# Shaping a minibinder against the scorpion toxin Lqh3

A phenylalanine, flanked by a cysteine and a proline, stands out in one loop of the alpha-like toxin Lqh3 from Leiurus hebraeus. This toxin was the target for a helical minibinder of 94 residues.

Target sequence: VRDGYIAQPENCVYHCFPGSSGCDTLCKEKGGTSGHCGFKVGHGLACWCNALPDNVGIIVEGEKCHS

Starting binder: LKDFLKNFSKEEFEELMAKEIVRAYEQHPGVTDKQLVEMVEHIARELAKLFLSKKKAKKFTREFVKEFRKRVKKVKSSKDLRRAALKIARKILN

Predicted structure:
């Protein structure tokens, strides 16, 4: 399992609003234990997930979101 | 608010702050003034924590939000928001 900013295809974050429970719900749906709305320089407001299964992508440092 | 990390200038921090605030605004284009202040506070807190001591980050965030509340009603575009964010950050750090 891994902690990280849960990634969409092409290294893009899931956007969120601070204080909402949306990230926690998303993280659990993807197999993690919990989540919250964090912030990632270069990507913006971004869901952070704890204990994601290894088959669920997380943001790769140093790469841009290609959408 | 004088103690930046060695590898990051005051000017770089100001630009990053403005850039990331605008990014969040563009991700949430329908927010109210209150919601915009909440977004700005969150971003200011998180960025300040990366580059300032804990005490100075808390002080920076408090002052940034205080100044932003004075201006939020005049923010009608990303350009307005960028200008406001840069002006506030420069005021606090000088």
């Amino acid at each position: 399992v891994r902690d990280g900013y849960i990634a969409q295809p092409e290294n893009c974050v899931y956007h969120c609003f601070p204080g909402s429970s949306g990230c926690d719900t998303l993280c659990k749906e993807k197999g993690g234990t919990s989540g919250h709305c964090g912030f990632k320089v270069g990507h913006g407001l971004a869901c952070w997930c704890n204990a994601l299964p290894d088959n669920v992508g997380i943001i790769v440092e140093g790469e841009k979101c290609h959408s | 608010l004088k103690d930046f990390l060695k590898n990051f200038s005051k000017e770089e921090f100001e630009e990053l702050m403005a850039k990331e605030i605008v990014r969040a605004y563009e991700q949430h284009p329908g927010v109210t003034d209150k919601q915009l202040v909440e977004m700005v506070e969150h971003i200011a807190r998180e960025l300040a924590k990366l580059f300032l001591s804990k005490k100075k980050a808390k002080k920076f965030t408090r002052e940034f939000v205080k100044e932003f509340r004075k201006r939020v009603k005049k923010v009608k575009s990303s350009k307005d928001l960028r200008r406001a964010a840069l002006k506030i950050a420069r005021k606090i750090l000088n």

Each step applied one or more changes to the incumbent, the best design up to that point. All structures and outcomes were computed, with no binding experiment behind them.

## Step 1: I43Y and E46G

Predicted binding strength for the I43Y, E46G variant seemed as poor as for the starting design. Binder helix 2 gained a bulky ring and traded an acidic residue for flexible glycine. Neither design could be placed reliably on the toxin, and the start remained the incumbent.

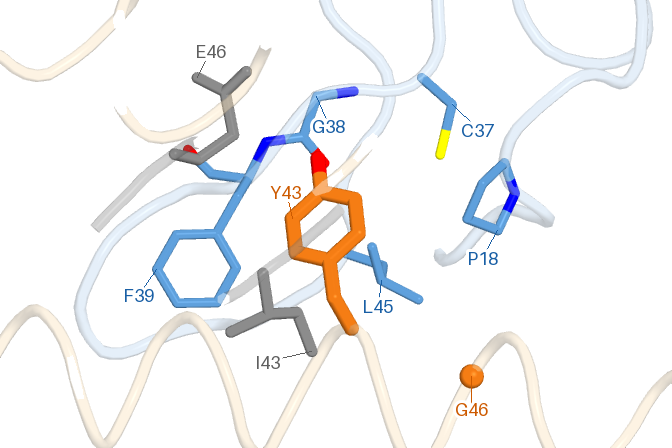
I43Y and E46G with target P18, C37, G38, F39 and L45; old side chains are gray, new ones orange and target residues blue. The close-ups each come from a single predicted structure, whose polar contacts are dashed; the text goes by what most predictions agree on, which may be fewer bonds.

## Step 2: E38Q, H42E and A84I

Upon E38Q, H42E and A84I, the complex was predicted to form about as readily as before. A negative charge moved one turn along helix 2, and helix 4 gained hydrophobic bulk. No clear binding mode emerged, and the changes were dropped.

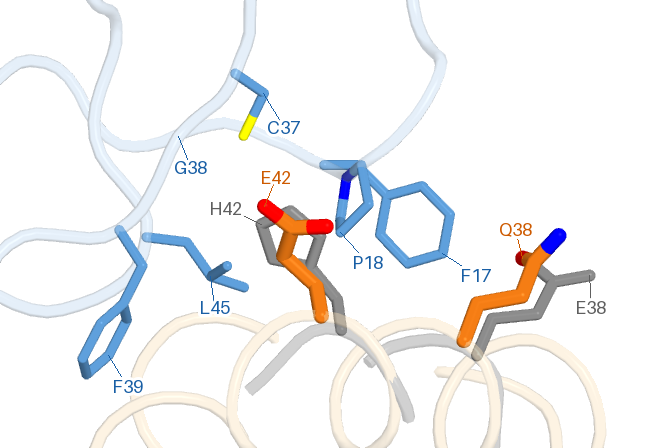
H42E and E38Q with target F17, P18, C37, G38, F39 and L45.

## Step 3: L47F

Set against the incumbent, L47F was computed to be equally poor. An aromatic ring in place of leucine on helix 2 left the docking unresolved, so leucine stayed.

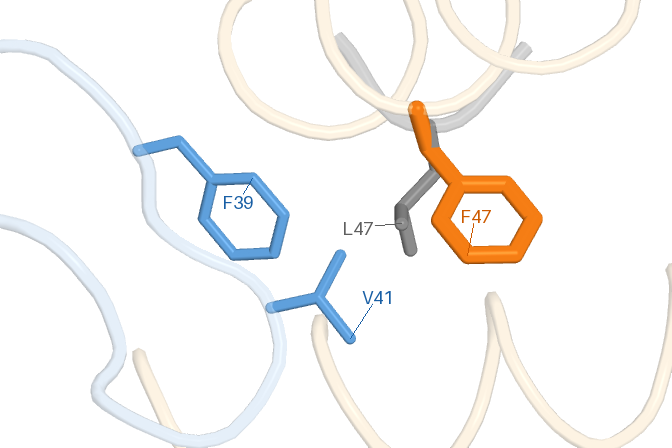
L47F with target F39 and V41.

## Step 4: E20L and E46Y

E20L with E46Y versus the incumbent was a predicted tie between poor designs. Acidic residues on helices 1 and 2 gave way to greasier ones, but the added hydrophobicity produced no definite interface. Neither change was kept.

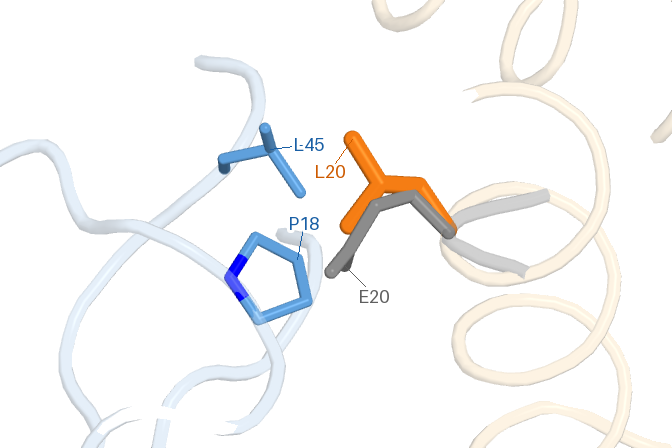
E20L with target P18 and L45, the old binder overlaid on the new pose.

## Step 5: H28V, V31E and E46V

The H28V, V31E and E46V changes did not alter the binder's poor predicted affinity. The loop after helix 1 lost a histidine and acquired a charge, while helix 2 lost a charge. Placement stayed uncertain, and the set was discarded.

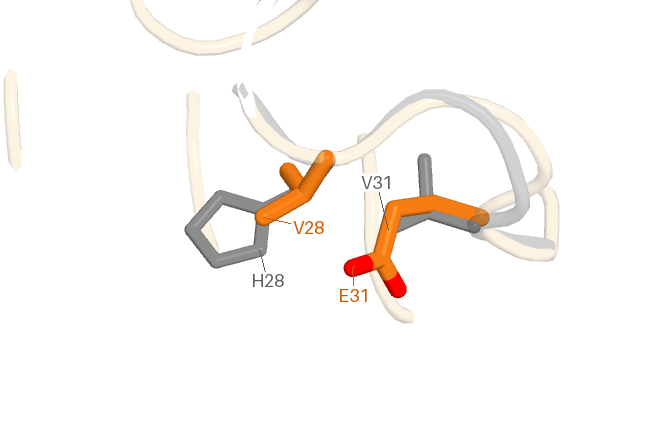
H28V and V31E, the old binder overlaid on the new pose, with no target residue near enough to draw.

## Step 6: Q35Y

The binder bearing Q35Y performed as poorly as the incumbent in the prediction. Exchanging an amide for a phenol ring early in helix 2 gave no dependable contacts, and glutamine stayed.

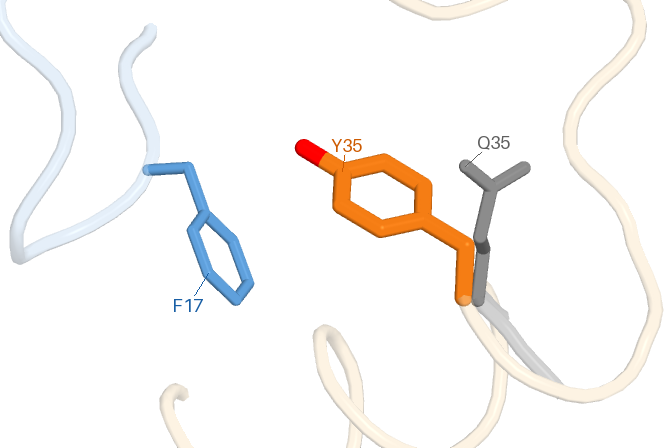
Q35Y with target F17, the old binder overlaid on the new pose.

## Step 7: Q27L and H42E

Modelled binding for the Q27L, H42E variant stayed at the incumbent's low level. The end of helix 1 lost a hydrogen-bonding group and helix 2 gained an acid. The binder still lacked a settled orientation, and both changes were set aside.

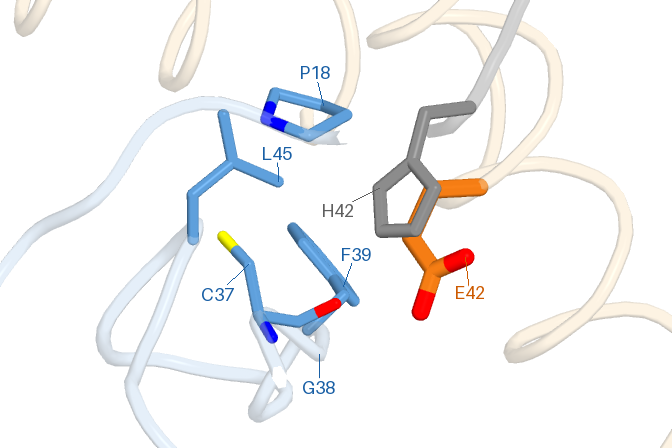
H42E with target P18, C37, G38, F39 and L45.

## Step 8: H42A

Upon H42A, the complex was expected to form just as poorly. Trimming this helix 2 side chain to a methyl group did not resolve the docking, which suggested that histidine's bulk was not the sole obstacle. The incumbent stood.

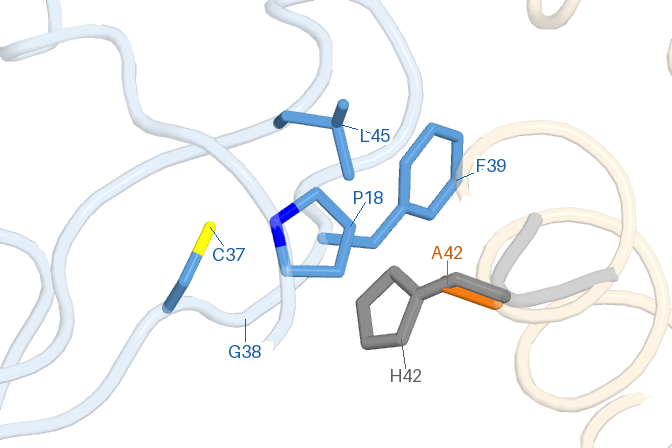
H42A with target P18, C37, G38, F39 and L45.

## Step 9: Q35F and E46Q

Compared with the incumbent, Q35F with E46Q came out no better and no worse in the computation. Helix 2 became more aromatic and less acidic without finding a defined place on the toxin. Neither change went forward.

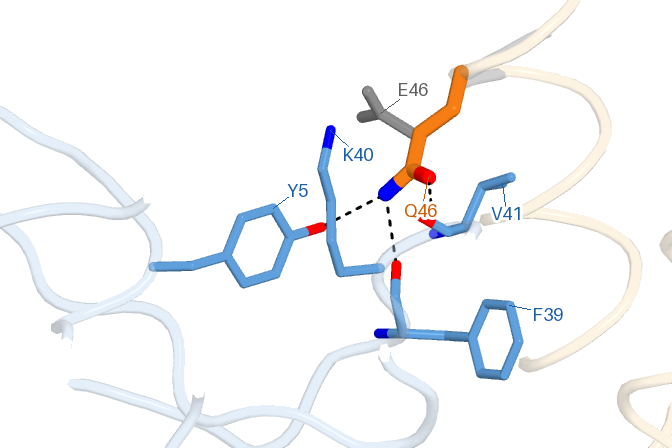
E46Q with target Y5, F39, K40 and V41, the old binder overlaid on the new pose.

## Step 10: Q27N

In Q27N versus the incumbent, the predicted advantage went to the variant. The binder now adopted a credible pose, in which N27, at the end of helix 1, lay against target H15 and hydrogen-bonded to it.

Asparagine carries the same amide as glutamine on a chain one carbon shorter. The shorter, less flexible arm may have presented that amide at a suitable distance from the histidine ring. Leucine, tried alongside another change in step 7, could offer no such bond. Q27N was carried forward.

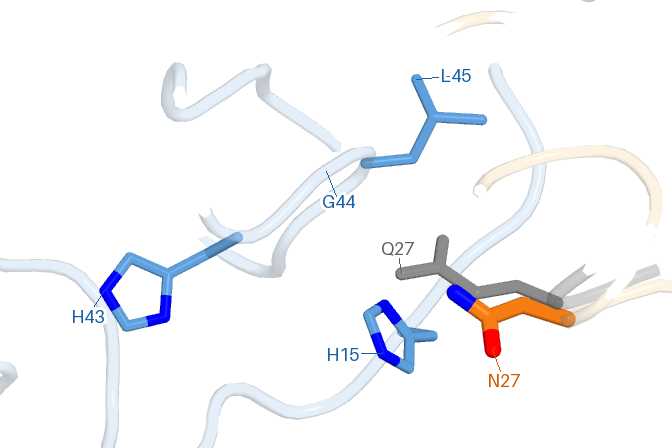
Q27N with target H15, H43, G44 and L45.

## Step 11: E20W

The E20W change decreased the binder's predicted affinity. On helix 1, E20 had rested against target F39 and hydrogen-bonded to the backbone of target G42. With tryptophan, the whole placement became uncertain again.

A carboxylate can accept a hydrogen bond from a backbone NH, a role that the much larger indole cannot fill. The lost bond, the added bulk or both probably unsettled the interface. E20 was retained.

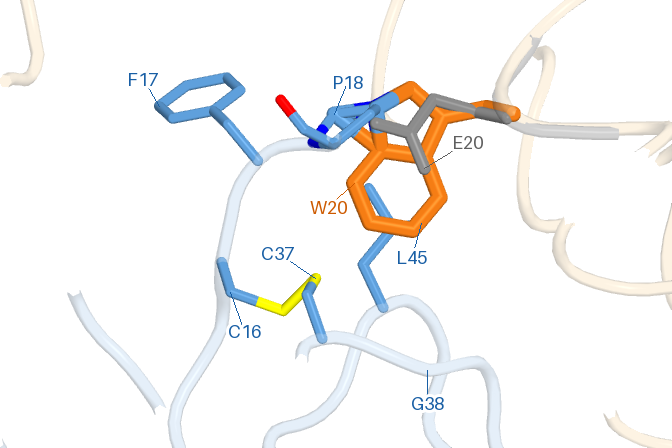
E20W with target C16, F17, P18, C37, G38 and L45, the old binder overlaid on the new pose.

## Step 12: H28F, E38I and L47I

The binder bearing H28F, E38I and L47I was predicted to outperform the incumbent by a wide margin. In the binder loop, H28 had touched target C16 and F17 and hydrogen-bonded to the C16 backbone. F28 gave up that bond and lay against target H15 and C16. On helix 2, I38 met target F17 as glutamate had, and I47 kept leucine's contact with target F39. The unchanged binder I43 gained a contact with target L45.

Isoleucine plausibly suited the nonpolar F17 ring better than a charged group, which is costly to remove from water. The gain could not be assigned to any one change, however, and all three entered the incumbent.

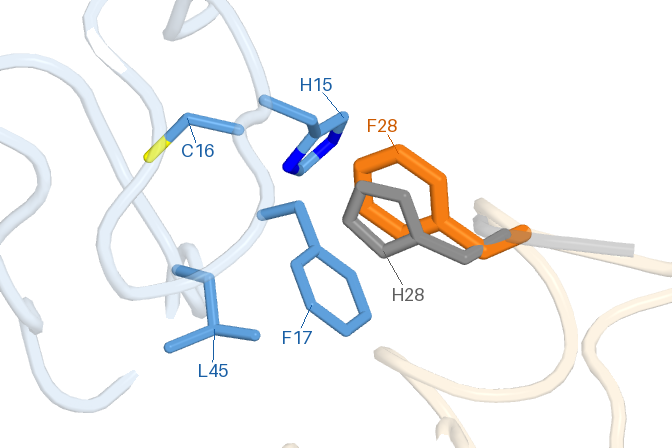
H28F with target H15, C16, F17 and L45.

## Step 13: N27G, Q35E and R83K

Predicted binding strength for the N27G, Q35E, R83K variant was far lower than for the incumbent. Glycine at 27 lost both the hydrogen bond and the packing with target H15. E35 still touched target F17, but brought a charge to the ring. Position 83, on helix 4, made no lasting target contact in either form. Elsewhere, binder A24 reached target L45, while binder R23 stopped packing against target G42.

Loss of the H15 contact was a likely cause, in keeping with step 10, though the new charge may have contributed. All three changes were rejected.

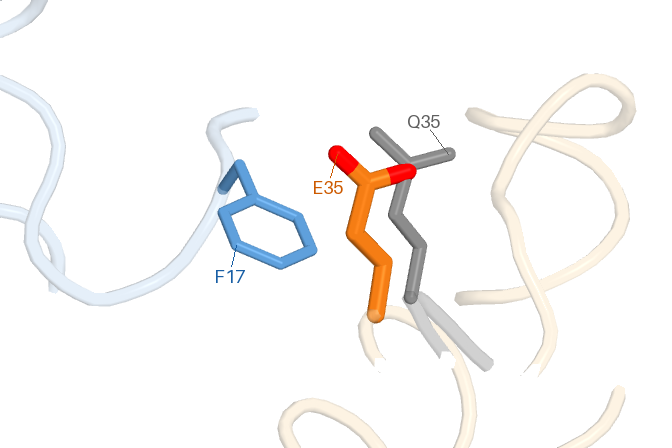
Q35E with target F17.

## Step 14: Q35F, M39V and I47L

Upon Q35F, M39V and I47L, all in helix 2, the modelled complex formed much less readily. Binder positions 35 and 47 kept their respective target partners, F17 and F39. Binder M39 had spanned target F17 and L45, whereas the shorter valine touched F17 and P18.

Binder A24 and F28 picked up target L45, and binder H42 bonded to the backbone of target C37. Meanwhile, binder R23 lost its hydrogen bond to target G42 and its packing with G42 and H43. The binder may have shifted, gaining contacts that did not repay those losses. No single change could be blamed, and none was kept.

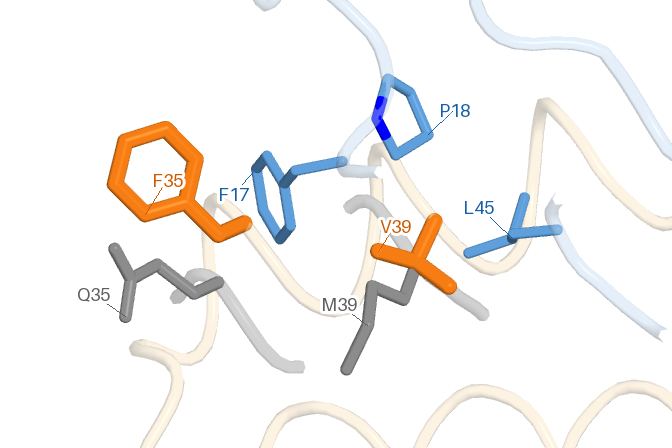
M39V and Q35F with target F17, P18 and L45.

## Step 15: R23Q, F28L and H42Y

Against the incumbent, the combination of R23Q, F28L and H42Y was computed to be worse. On helix 1, Q23 preserved the hydrogen bond to the target G42 backbone but lost arginine's packing against G42 and H43. L28 held target C16 and let go of H15. Y42 kept histidine's contacts with target P18 and L45 and added a hydrogen bond to the C37 backbone, while binder A24 also reached L45.

The smaller side chains at 23 and 28 apparently cost more than the new contacts returned, although the effects were not separated. The incumbent remained.

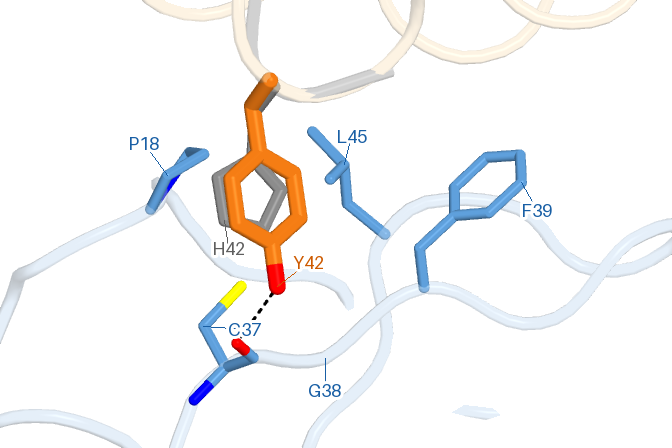
H42Y with target P18, C37, G38, F39 and L45.

## Step 16: F8I and H42E

F8I with H42E versus the incumbent gave a large predicted advantage to the variant. Position 8, in a binder loop, had no persistent target contact before or after. At 42, histidine had touched target P18 and L45, and glutamate touched only P18. Binder I38 extended its packing to P18 as well.

These modest differences did not readily explain so large a gain. H42E had brought no benefit in steps 2 and 7, so it may have needed an established interface, or F8I may have acted through the binder's own fold. Both changes were kept.

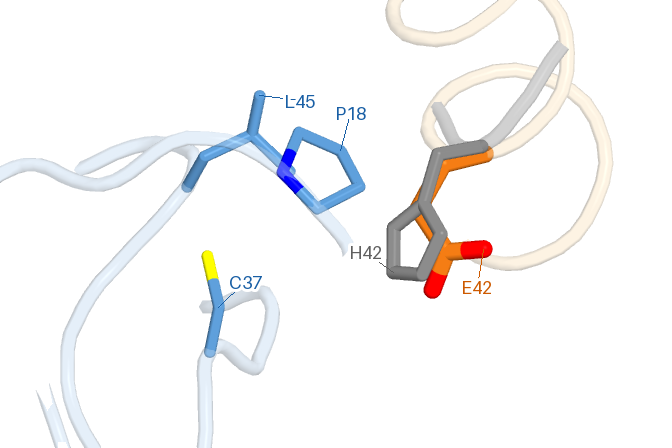
H42E with target P18, C37 and L45.

## The resulting design and the target's preferences

The step 16 variant was the best overall, carrying F8I, Q27N, H28F, E38I, H42E and L47I. It was predicted to bind far better than the start, with a confidently modelled interface.

Final binder: LKDFLKNISKEEFEELMAKEIVRAYENFPGVTDKQLVIMVEEIAREIAKLFLSKKKAKKFTREFVKEFRKRVKKVKSSKDLRRAALKIARKILN

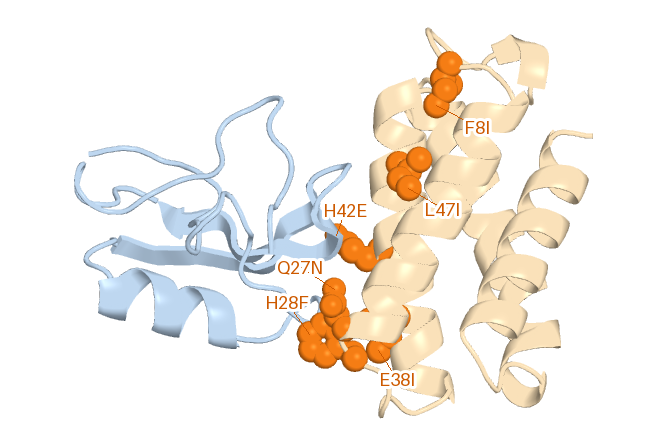
The whole final complex, with the target pale blue, the binder pale orange and side chains that differ from the start as orange spheres.

The predictions favored a largely nonpolar face on helix 2 against the toxin's hydrophobic residues. Binder I38 and the long M39 covered target F17 and P18, M39 and I43 reached target L45, and I43 and I47 met target F39. Polar residues were accommodated alongside them, with binder Q35 at target F17, E42 at P18 and E46 at F39.

On helix 1 and the following loop, they favored hydrogen bonding combined with packing. That meant a short amide at 27 for target H15, an aromatic ring at 28 for H15 and C16, and glutamate at 20 and arginine at 23 for the G42 backbone. Binder L16 added a nonpolar contact with target V41.

They disfavored tryptophan at 20 and, on the weaker evidence of combined changes, smaller side chains at 23, 28 or 39, glycine at 27, and an acid or phenylalanine at 35. Variants that gained a hydrogen bond while giving up established packing also fared worse in prediction.